# An antibody Fv against a Takahashivirus HTH cro/C1-type domain-containing protein

The target is an HTH cro/C1-type domain-containing protein from Takahashivirus.

Target sequence: MEHSFCPECYEMRDFNEVFKSDTFNFYGQEIEITSRFLECTICGEEITDPKRIDENFIKAYTKYRNENNLLHSEEIKNIREKKNLSQEEFAEILGCSKRTIQRIETGALQTKEQDKKIRELV

Starting Fv, with each chain numbered sequentially: VH: QVQLVQSGAEVKKPGSSVKVSCKASGGTFSKYEISWVRQAPGQGLEWMGGILLIFDSTNYAQKFQGRVTITADESTSTAYMELSSLRSEDTAVYYCARVIYPLQNVPNDVVWGQGTMVTVSS VL: QSVLTQPPSVSGAPGQRVTISCTGGNSKIFSGNYVHWYQQLPGAAPKLLIYGGSNRASGVPDRFSGSQSGTSASLAITGLQADDEADYYCQSGDDSTDTQFFGGGTQLTVL

Predicted structure:
Amino acid sequence: MEHSFCPECYEMRDFNEVFKSDTFNFYGQEIEITSRFLECTICGEEITDPKRIDENFIKAYTKYRNENNLLHSEEIKNIREKKNLSQEEFAEILGCSKRTIQRIETGALQTKEQDKKIRELV
Amino acid sequence: QVQLVQSGAEVKKPGSSVKVSCKASGGTFSKYEISWVRQAPGQGLEWMGGILLIFDSTNYAQKFQGRVTITADESTSTAYMELSSLRSEDTAVYYCARVIYPLQNVPNDVVWGQGTMVTVSS
Amino acid sequence: QSVLTQPPSVSGAPGQRVTISCTGGNSKIFSGNYVHWYQQLPGAAPKLLIYGGSNRASGVPDRFSGSQSGTSASLAITGLQADDEADYYCQSGDDSTDTQFFGGGTQLTVL
Repeated sequence: MEHSFCPECYEMRDFNEVFKSDTFNFYGQEIEITSRFLECTICGEEITDPKRIDENFIKAYTKYRNENNLLHSEEIKNIREKKNLSQEEFAEILGCSKRTIQRIETGALQTKEQDKKIRELV
Repeated sequence: QVQLVQSGAEVKKPGSSVKVSCKASGGTFSKYEISWVRQAPGQGLEWMGGILLIFDSTNYAQKFQGRVTITADESTSTAYMELSSLRSEDTAVYYCARVIYPLQNVPNDVVWGQGTMVTVSS
Repeated sequence: QSVLTQPPSVSGAPGQRVTISCTGGNSKIFSGNYVHWYQQLPGAAPKLLIYGGSNRASGVPDRFSGSQSGTSASLAITGLQADDEADYYCQSGDDSTDTQFFGGGTQLTVL
């Protein structure tokens, strides 16, 4: 049971954990997961857990990576560091921005083409 | 549950600077990516730039490069946008937004501040 | 002049279908990049409707849909309602510089 601000009640309330089927579309592929939400015990308003706002996306990212044999974010970061590449240099190799590399290293999905390029550095 | 509350309206003279604040509540501020978008009266939306807090990494639209500075203060959970050398055409509502990018440059979840009106007149 | 081109206005009667286009001209920014759509009701902050070309944001009814080919995108609204009267913006970016661009906006009038 979590204590958080309820936007519907406009007050601090207690929330129960609830689990629901959720579907994401990543690069044209549907990914179905069980998402976690918090439900207000007074009015039933559903929110994402403010302390874990990325949790459902991370779960979906992991499933997509596993289904497509893609490198996980930590592996990508490790490859870059072992090659002594800055995020800027890595971005140039992949044909994207430094910010895109930063997002990928913190969980965002690389494309299959980017994944191939990263693996070729190994 | 994530809320962004911006500072109040401002009236400025040409040539001066304005610093708009954006205070976040809920979630873990250090994980936020914050964008700044403005809208002149009767006009469209215009992206100004953003900051990815975990890397303290900023990027700016070419139009504003050299005049805009985006910063954040983790201790107060507040992001700032400062625009210098103000002109009458800088009169606009300025929005902050917390954005999640599950796919590079693809926003999936956007929470907007209420907007801050900045009027530049002599 | 916006990098992304939208019609300035569209209109439709209640219950009808309208579409709003978004094109990048010959810009490489649009090619290979997804397009996103925002709704802005009068006096309000924008709200994300469609992301990644065709995904609906949370709470968005299925009568809103997005489609995208390599050089253009379209937002479709079916079963048009009076509450749909708003401004609609497309957005896309440049992956190589991580910059964002909005279209000029389209004012939807429900007649």

All structures here are modelled, and all effects on binding are computed from them rather than measured.

## CDR-H3 and the target's aromatic residues

The first round makes VH N108F in CDR-H3, where the asparagine rests against target F57. Predicted binding is improved, and this design becomes the reference. The phenylalanine keeps that contact and also reaches target F24, probably because a ring covers these nonpolar surfaces better than a small amide.

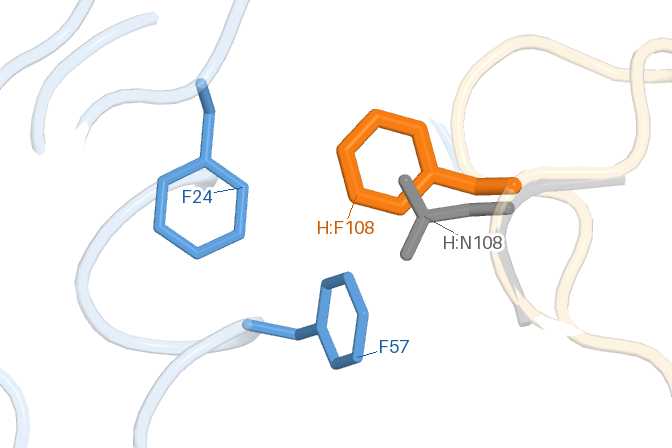
VH N108F beside target F24 and F57, with the old side chain in gray, the new in orange and target residues in blue. Each close-up shows one of several predicted models, with close polar atoms joined by dashes; the text follows the consensus of the predictions, so the two can differ.

VH Q104K replaces a glutamine that hydrogen-bonds to target Y27, Q114, R103 and the L109 backbone, and lies against T100 and I104. Predicted binding is sharply reduced. The lysine only grazes target Y27, A108 and L109, and VH P102 loses its backbone bond to L109. An amide both donates and accepts hydrogen bonds, whereas lysine only donates, which may explain the poor fit.

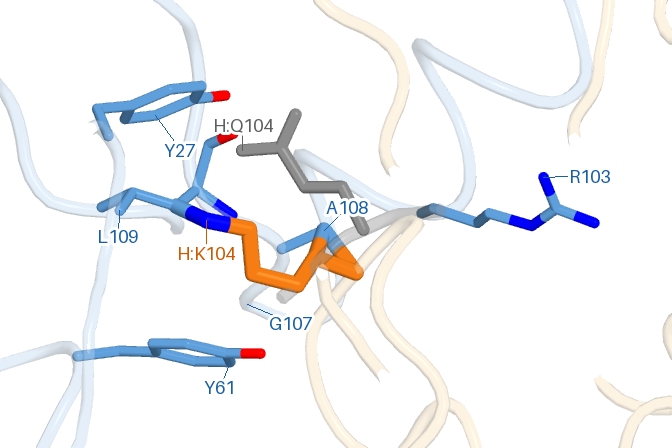
VH Q104K near target Y27, R103 and L109, with the old binder superimposed on the new pose.

## CDR-H2, CDR-H1 and neighbouring loops

VH F55Y adds a hydroxyl to a CDR-H2 ring lying on target Q87, Q102 and T106. The mutation is predicted to be tolerated, without displacing the reference. The packing persists and a hydrogen bond to target E105 appears, perhaps worth little more than the bonds to water it replaces.

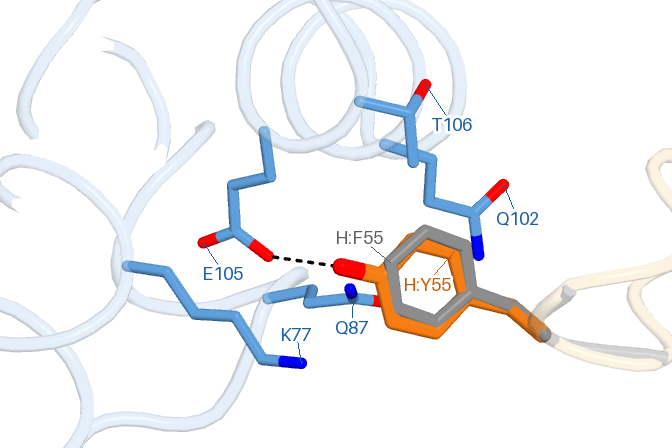
VH F55Y with target Q87, Q102, E105 and T106.

In CDR-H1, VH G27K alters a glycine whose backbone bonds to that of target P50. Predicted binding is essentially unchanged. The bond disappears and the lysine merely brushes target K51, suggesting that little depends on this bond.

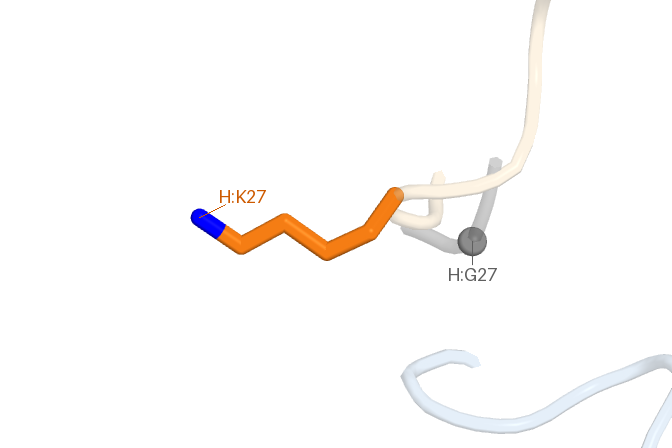
VH G27K, with the old binder overlaid on the new pose and no target residue near enough to draw.

The next round combines VH L52Y, S57G and F108W. VH L52 touches target R99 and Q102, VH S57 hydrogen-bonds to both, and VH F108 meets F24 and F57. By the model, this design is far less likely to bind. It yields no reliable pose, so crowding by the larger rings is only a conjecture.

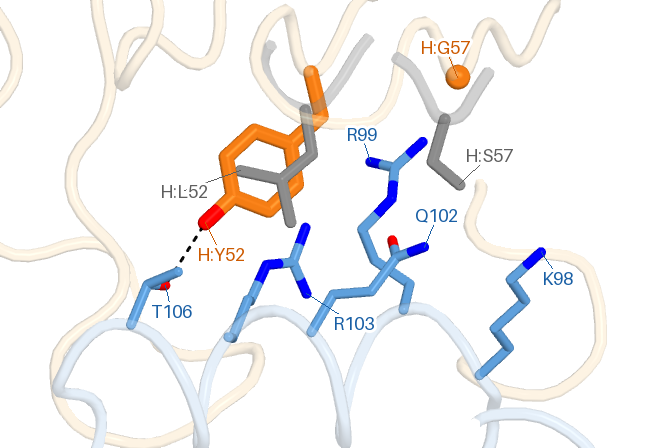
VH L52Y and S57G near target R99, Q102 and R103.

VH S57D, L103F and F108V change the same serine and phenylalanine, plus a leucine that sits against target F26, Y27 and L109. Predicted binding is reduced. The aspartate adds a salt bridge to target K98 and VH F103 keeps the leucine's partners, but the valine loses target F24, and VH Q104 loses I104 and its bond to L109. These losses may outweigh the bridge, although no mutation is isolated.

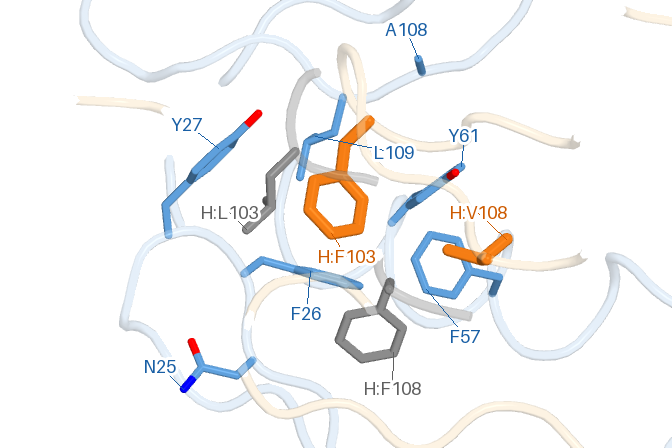
VH L103F and F108V among target F26, Y27, F57 and L109.

VH E33Q, G50F and Y101F come next. The glutamate forms salt bridges with target R99 and R103, the glycine scarcely reaches R99, and the tyrosine leans on R103. The combination is predicted to be severely damaging. Both new rings contact their arginines, but the glutamine offers only a hydrogen bond to R103. Lost charge pairing is a plausible cause, as is added bulk at VH 50.

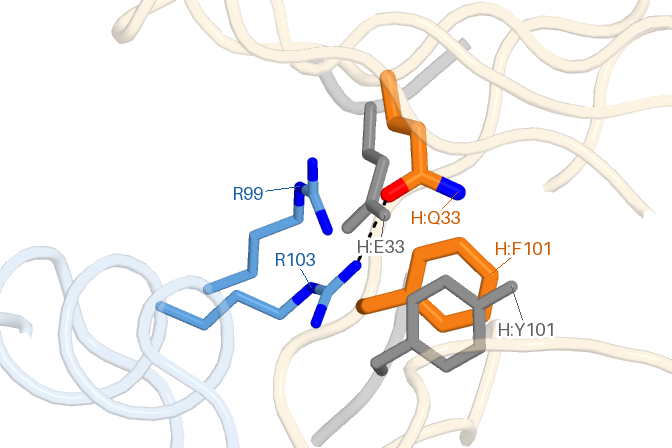
VH E33Q and Y101F facing target R99 and R103.

Another round joins VH G27S, beside target P50, with VH I54F, on target T106, and VH L103K, against target F26, Y27 and L109. Predicted binding is greatly reduced, and the model finds no dependable arrangement. A charge on that largely nonpolar patch could be costly, but the other mutations may contribute.

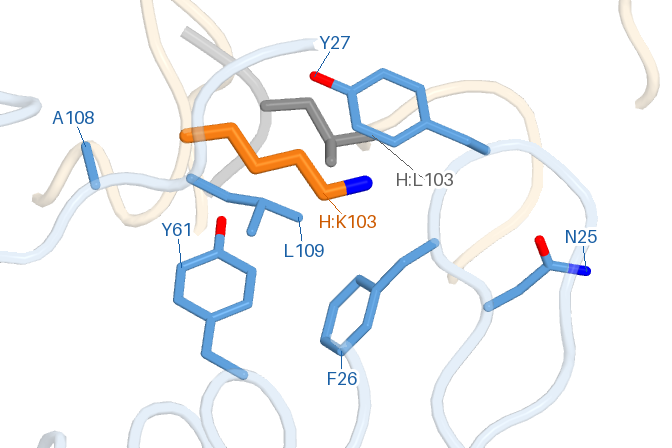
VH L103K near target F26, Y27 and L109.

VH S57G now appears alone, at the serine bonded to target R99 and Q102. The design is less likely to bind, by the model. Its backbone bond to R99 survives while the bond to Q102 goes, suggesting that the hydroxyl is useful, although glycine may also loosen the loop.

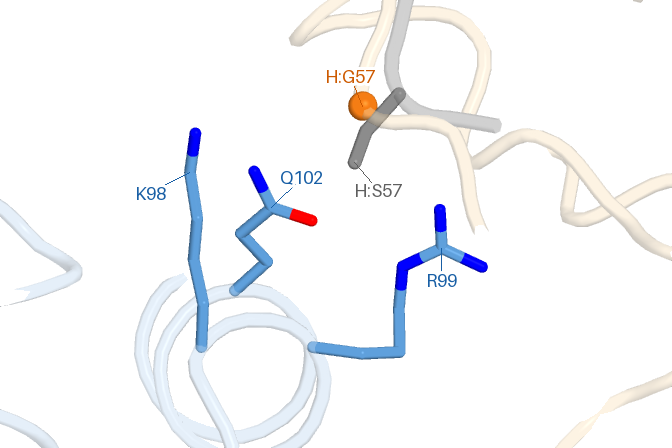
VH S57G next to target K98, R99 and Q102.

VH Y32L exchanges a CDR-H1 tyrosine that rests on target I53. The mutation is predicted to be advantageous and is carried forward with VH N108F. Leucine keeps the contact, and VH F108 gains target F26. A smaller aliphatic side chain may fit the isoleucine better and let CDR-H3 settle.

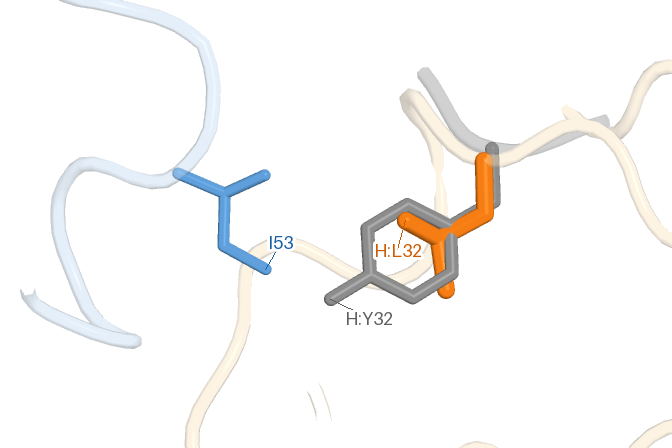
VH Y32L against target I53.

## The middle of CDR-H3 and its surroundings

VH Q104G removes the glutamine that links target Y27, T100, R103, L109 and Q114. Predicted binding is strongly reduced. Only the backbone bond to R103 remains, while VH P102 loses target F57 and VH F108 loses F26. With these neighbours, the glutamine appears to anchor the loop.

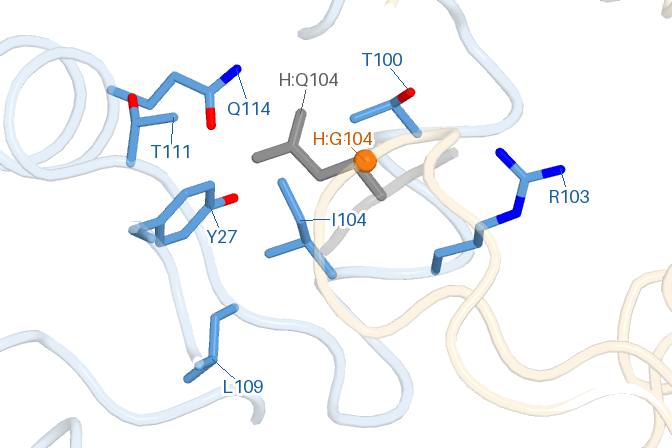
VH Q104G amid target Y27, T100, R103, L109 and Q114.

The following round makes VH G26S, F55R and L103A. The glycine lightly touches target P50 and K51, the phenylalanine covers Q87, Q102 and T106, and the leucine meets F26, Y27 and L109. The model makes binding much less likely and offers no trustworthy pose. Giving up both hydrophobic side chains may be responsible, but their effects cannot be separated.

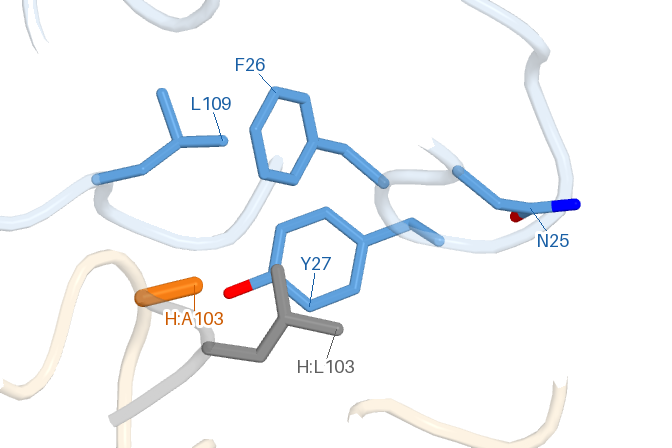
VH L103A with target F26, Y27 and L109.

VH Y101L, L103F and Q104G together alter the tyrosine on target R103, the leucine on F26, Y27 and L109, and the hydrogen-bonding glutamine. Predicted binding is improved, and all three enter the reference. The pose shifts: VH L101 packs against target D54, I58, G107 and A108, and its backbone bonds to D54 and Y61. VH F103 adds packing and a backbone bond to target Y61, while the VH G104 backbone bonds to Y27. Since Q104G alone is predicted to be damaging, the gain probably reflects a reseated loop that no longer needs the glutamine.

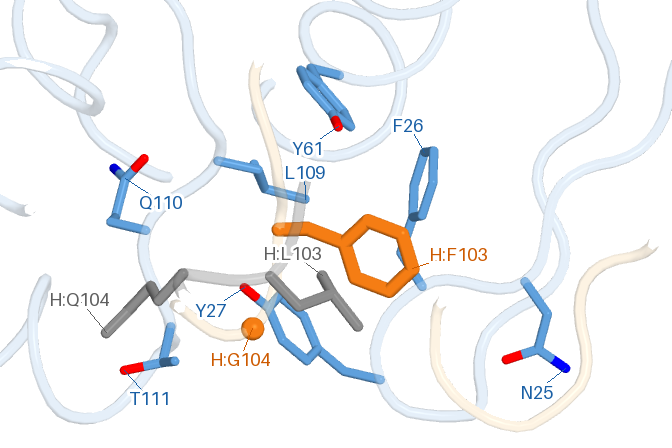
VH Q104G and L103F near target F26, Y27, Y61 and L109.

## CDR-H2, the base of CDR-H3 and the VL loops

VH L52M replaces the leucine now lying against target R99, Q102 and R103. This is predicted to be highly damaging. Methionine keeps the same partners, so local contacts do not explain the result. Its different shape may disturb CDR-H3, where VH I100 loses target D54, VH L101 loses A108, and VH G104 loses its bond to Y27.

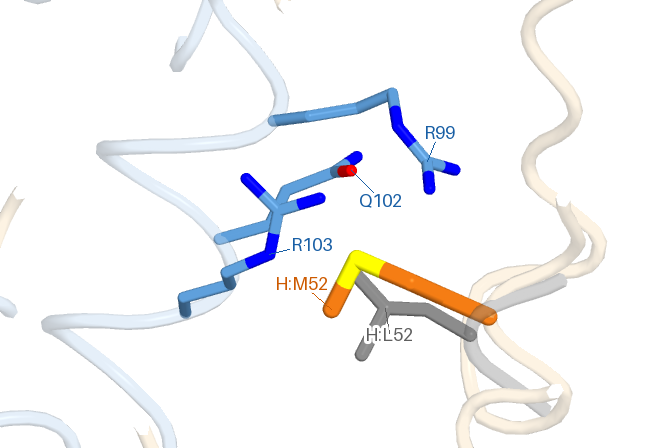
VH L52M beside target R99, Q102 and R103.

VH D56G, I100V and F108P involve an aspartate with no lasting target contact, an isoleucine on target I53, D54 and F57, and a phenylalanine on F57. Predicted binding is greatly reduced. The glycine makes no steady contact either, the valine loses F57, and the proline still touches it. Despite a new salt bridge from VH K31 to target D54, VH N105 loses its bond to target Q114. Proline may distort CDR-H3, though this round cannot single it out.

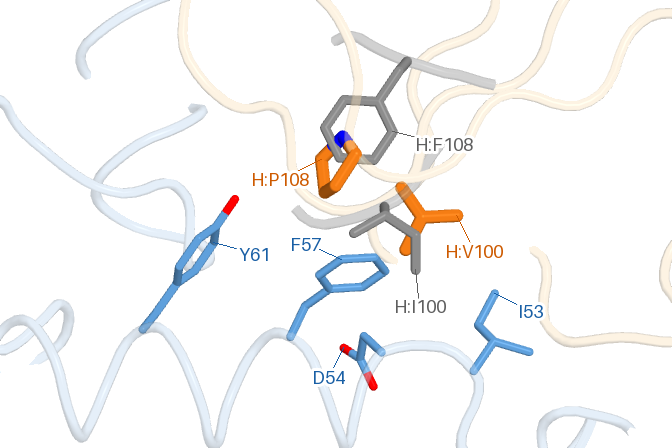
VH I100V and F108P with target I53, D54, F57 and Y61.

VH G26D and L101G are next combined with VL S54R. VH G26 skims target P50 and K51, VL S54 skims N25, and VH L101 contacts D54, I58, Y61, G107 and A108. By the model, binding is far less likely. The arginine packs against N25 and the aspartate grazes K51, but the pose moves and VH G101 retains only faint contact with D54 and F57. Losing the leucine's packing is the likeliest explanation, though it is not tested alone.

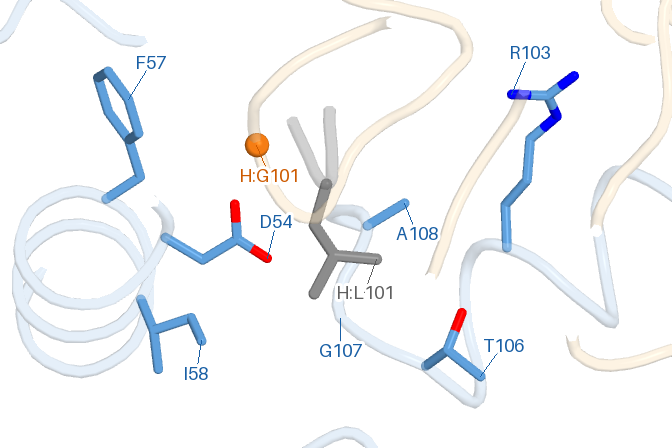
VH L101G among target D54, F57, I58, G107 and A108.

VH G27A and I100V are then tried with VL Y34P. The glycine only just reaches target P50 and K51, the isoleucine contacts I53, D54 and F57, and the tyrosine packs against Y27 and bonds to its backbone. Predicted binding is improved, and the mutations are kept. The alanine rests on P50, the valine holds D54 and F57, and the proline has no steady contact. VH Q1, Q3 and L32 gain contacts with target T48, F5 and I53, respectively. Closer seating of this edge may explain the gain, but no single mutation can be credited.

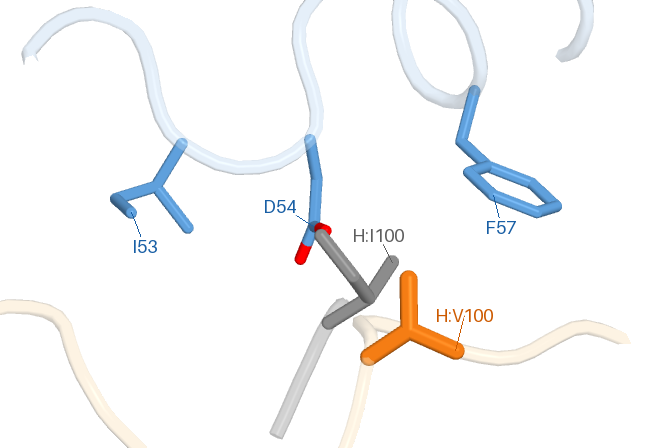
VH I100V near target I53, D54 and F57.

## What the predictions favor

This last reference is the best design overall, with a confidently modelled interface and much better predicted binding than the start. It carries VH G27A, Y32L, I100V, Y101L, L103F, Q104G and N108F, plus VL Y34P.

Final Fv: VH: QVQLVQSGAEVKKPGSSVKVSCKASGATFSKLEISWVRQAPGQGLEWMGGILLIFDSTNYAQKFQGRVTITADESTSTAYMELSSLRSEDTAVYYCARVVLPFGNVPFDVVWGQGTMVTVSS VL: QSVLTQPPSVSGAPGQRVTISCTGGNSKIFSGNPVHWYQQLPGAAPKLLIYGGSNRASGVPDRFSGSQSGTSASLAITGLQADDEADYYCQSGDDSTDTQFFGGGTQLTVL

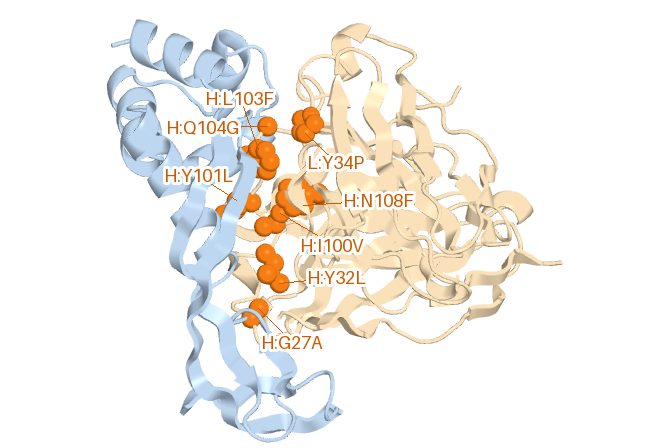
The final complex, with the target in pale blue, the binder in pale orange and side chains that differ from the start as orange spheres.

The predictions favor hydrophobic side chains over the target's nonpolar surface: phenylalanine at VH 108 on F57, and leucine at VH 32 on I53. They also favor VH L101, F103 and G104 as a set, which packs against target F26, Y27, I58, Y61 and L109 and forms backbone bonds to D54, Y61 and Y27.

Around target R99 and R103, the favored design keeps the acidic VH E33 and VL D98, although neither is tested alone. Target Q102 is best served by VH L52 and the VH S57 hydroxyl, with either phenylalanine or tyrosine at VH 55.

The model argues against methionine at VH 52, glycine at VH 57, and lysine or glycine at VH 104 without the accompanying loop changes. More tentatively, since the evidence comes from combinations, it disfavors neutralizing VH E33, stripping the side chain from VH 101, shrinking or charging VH 103, and replacing VH F108.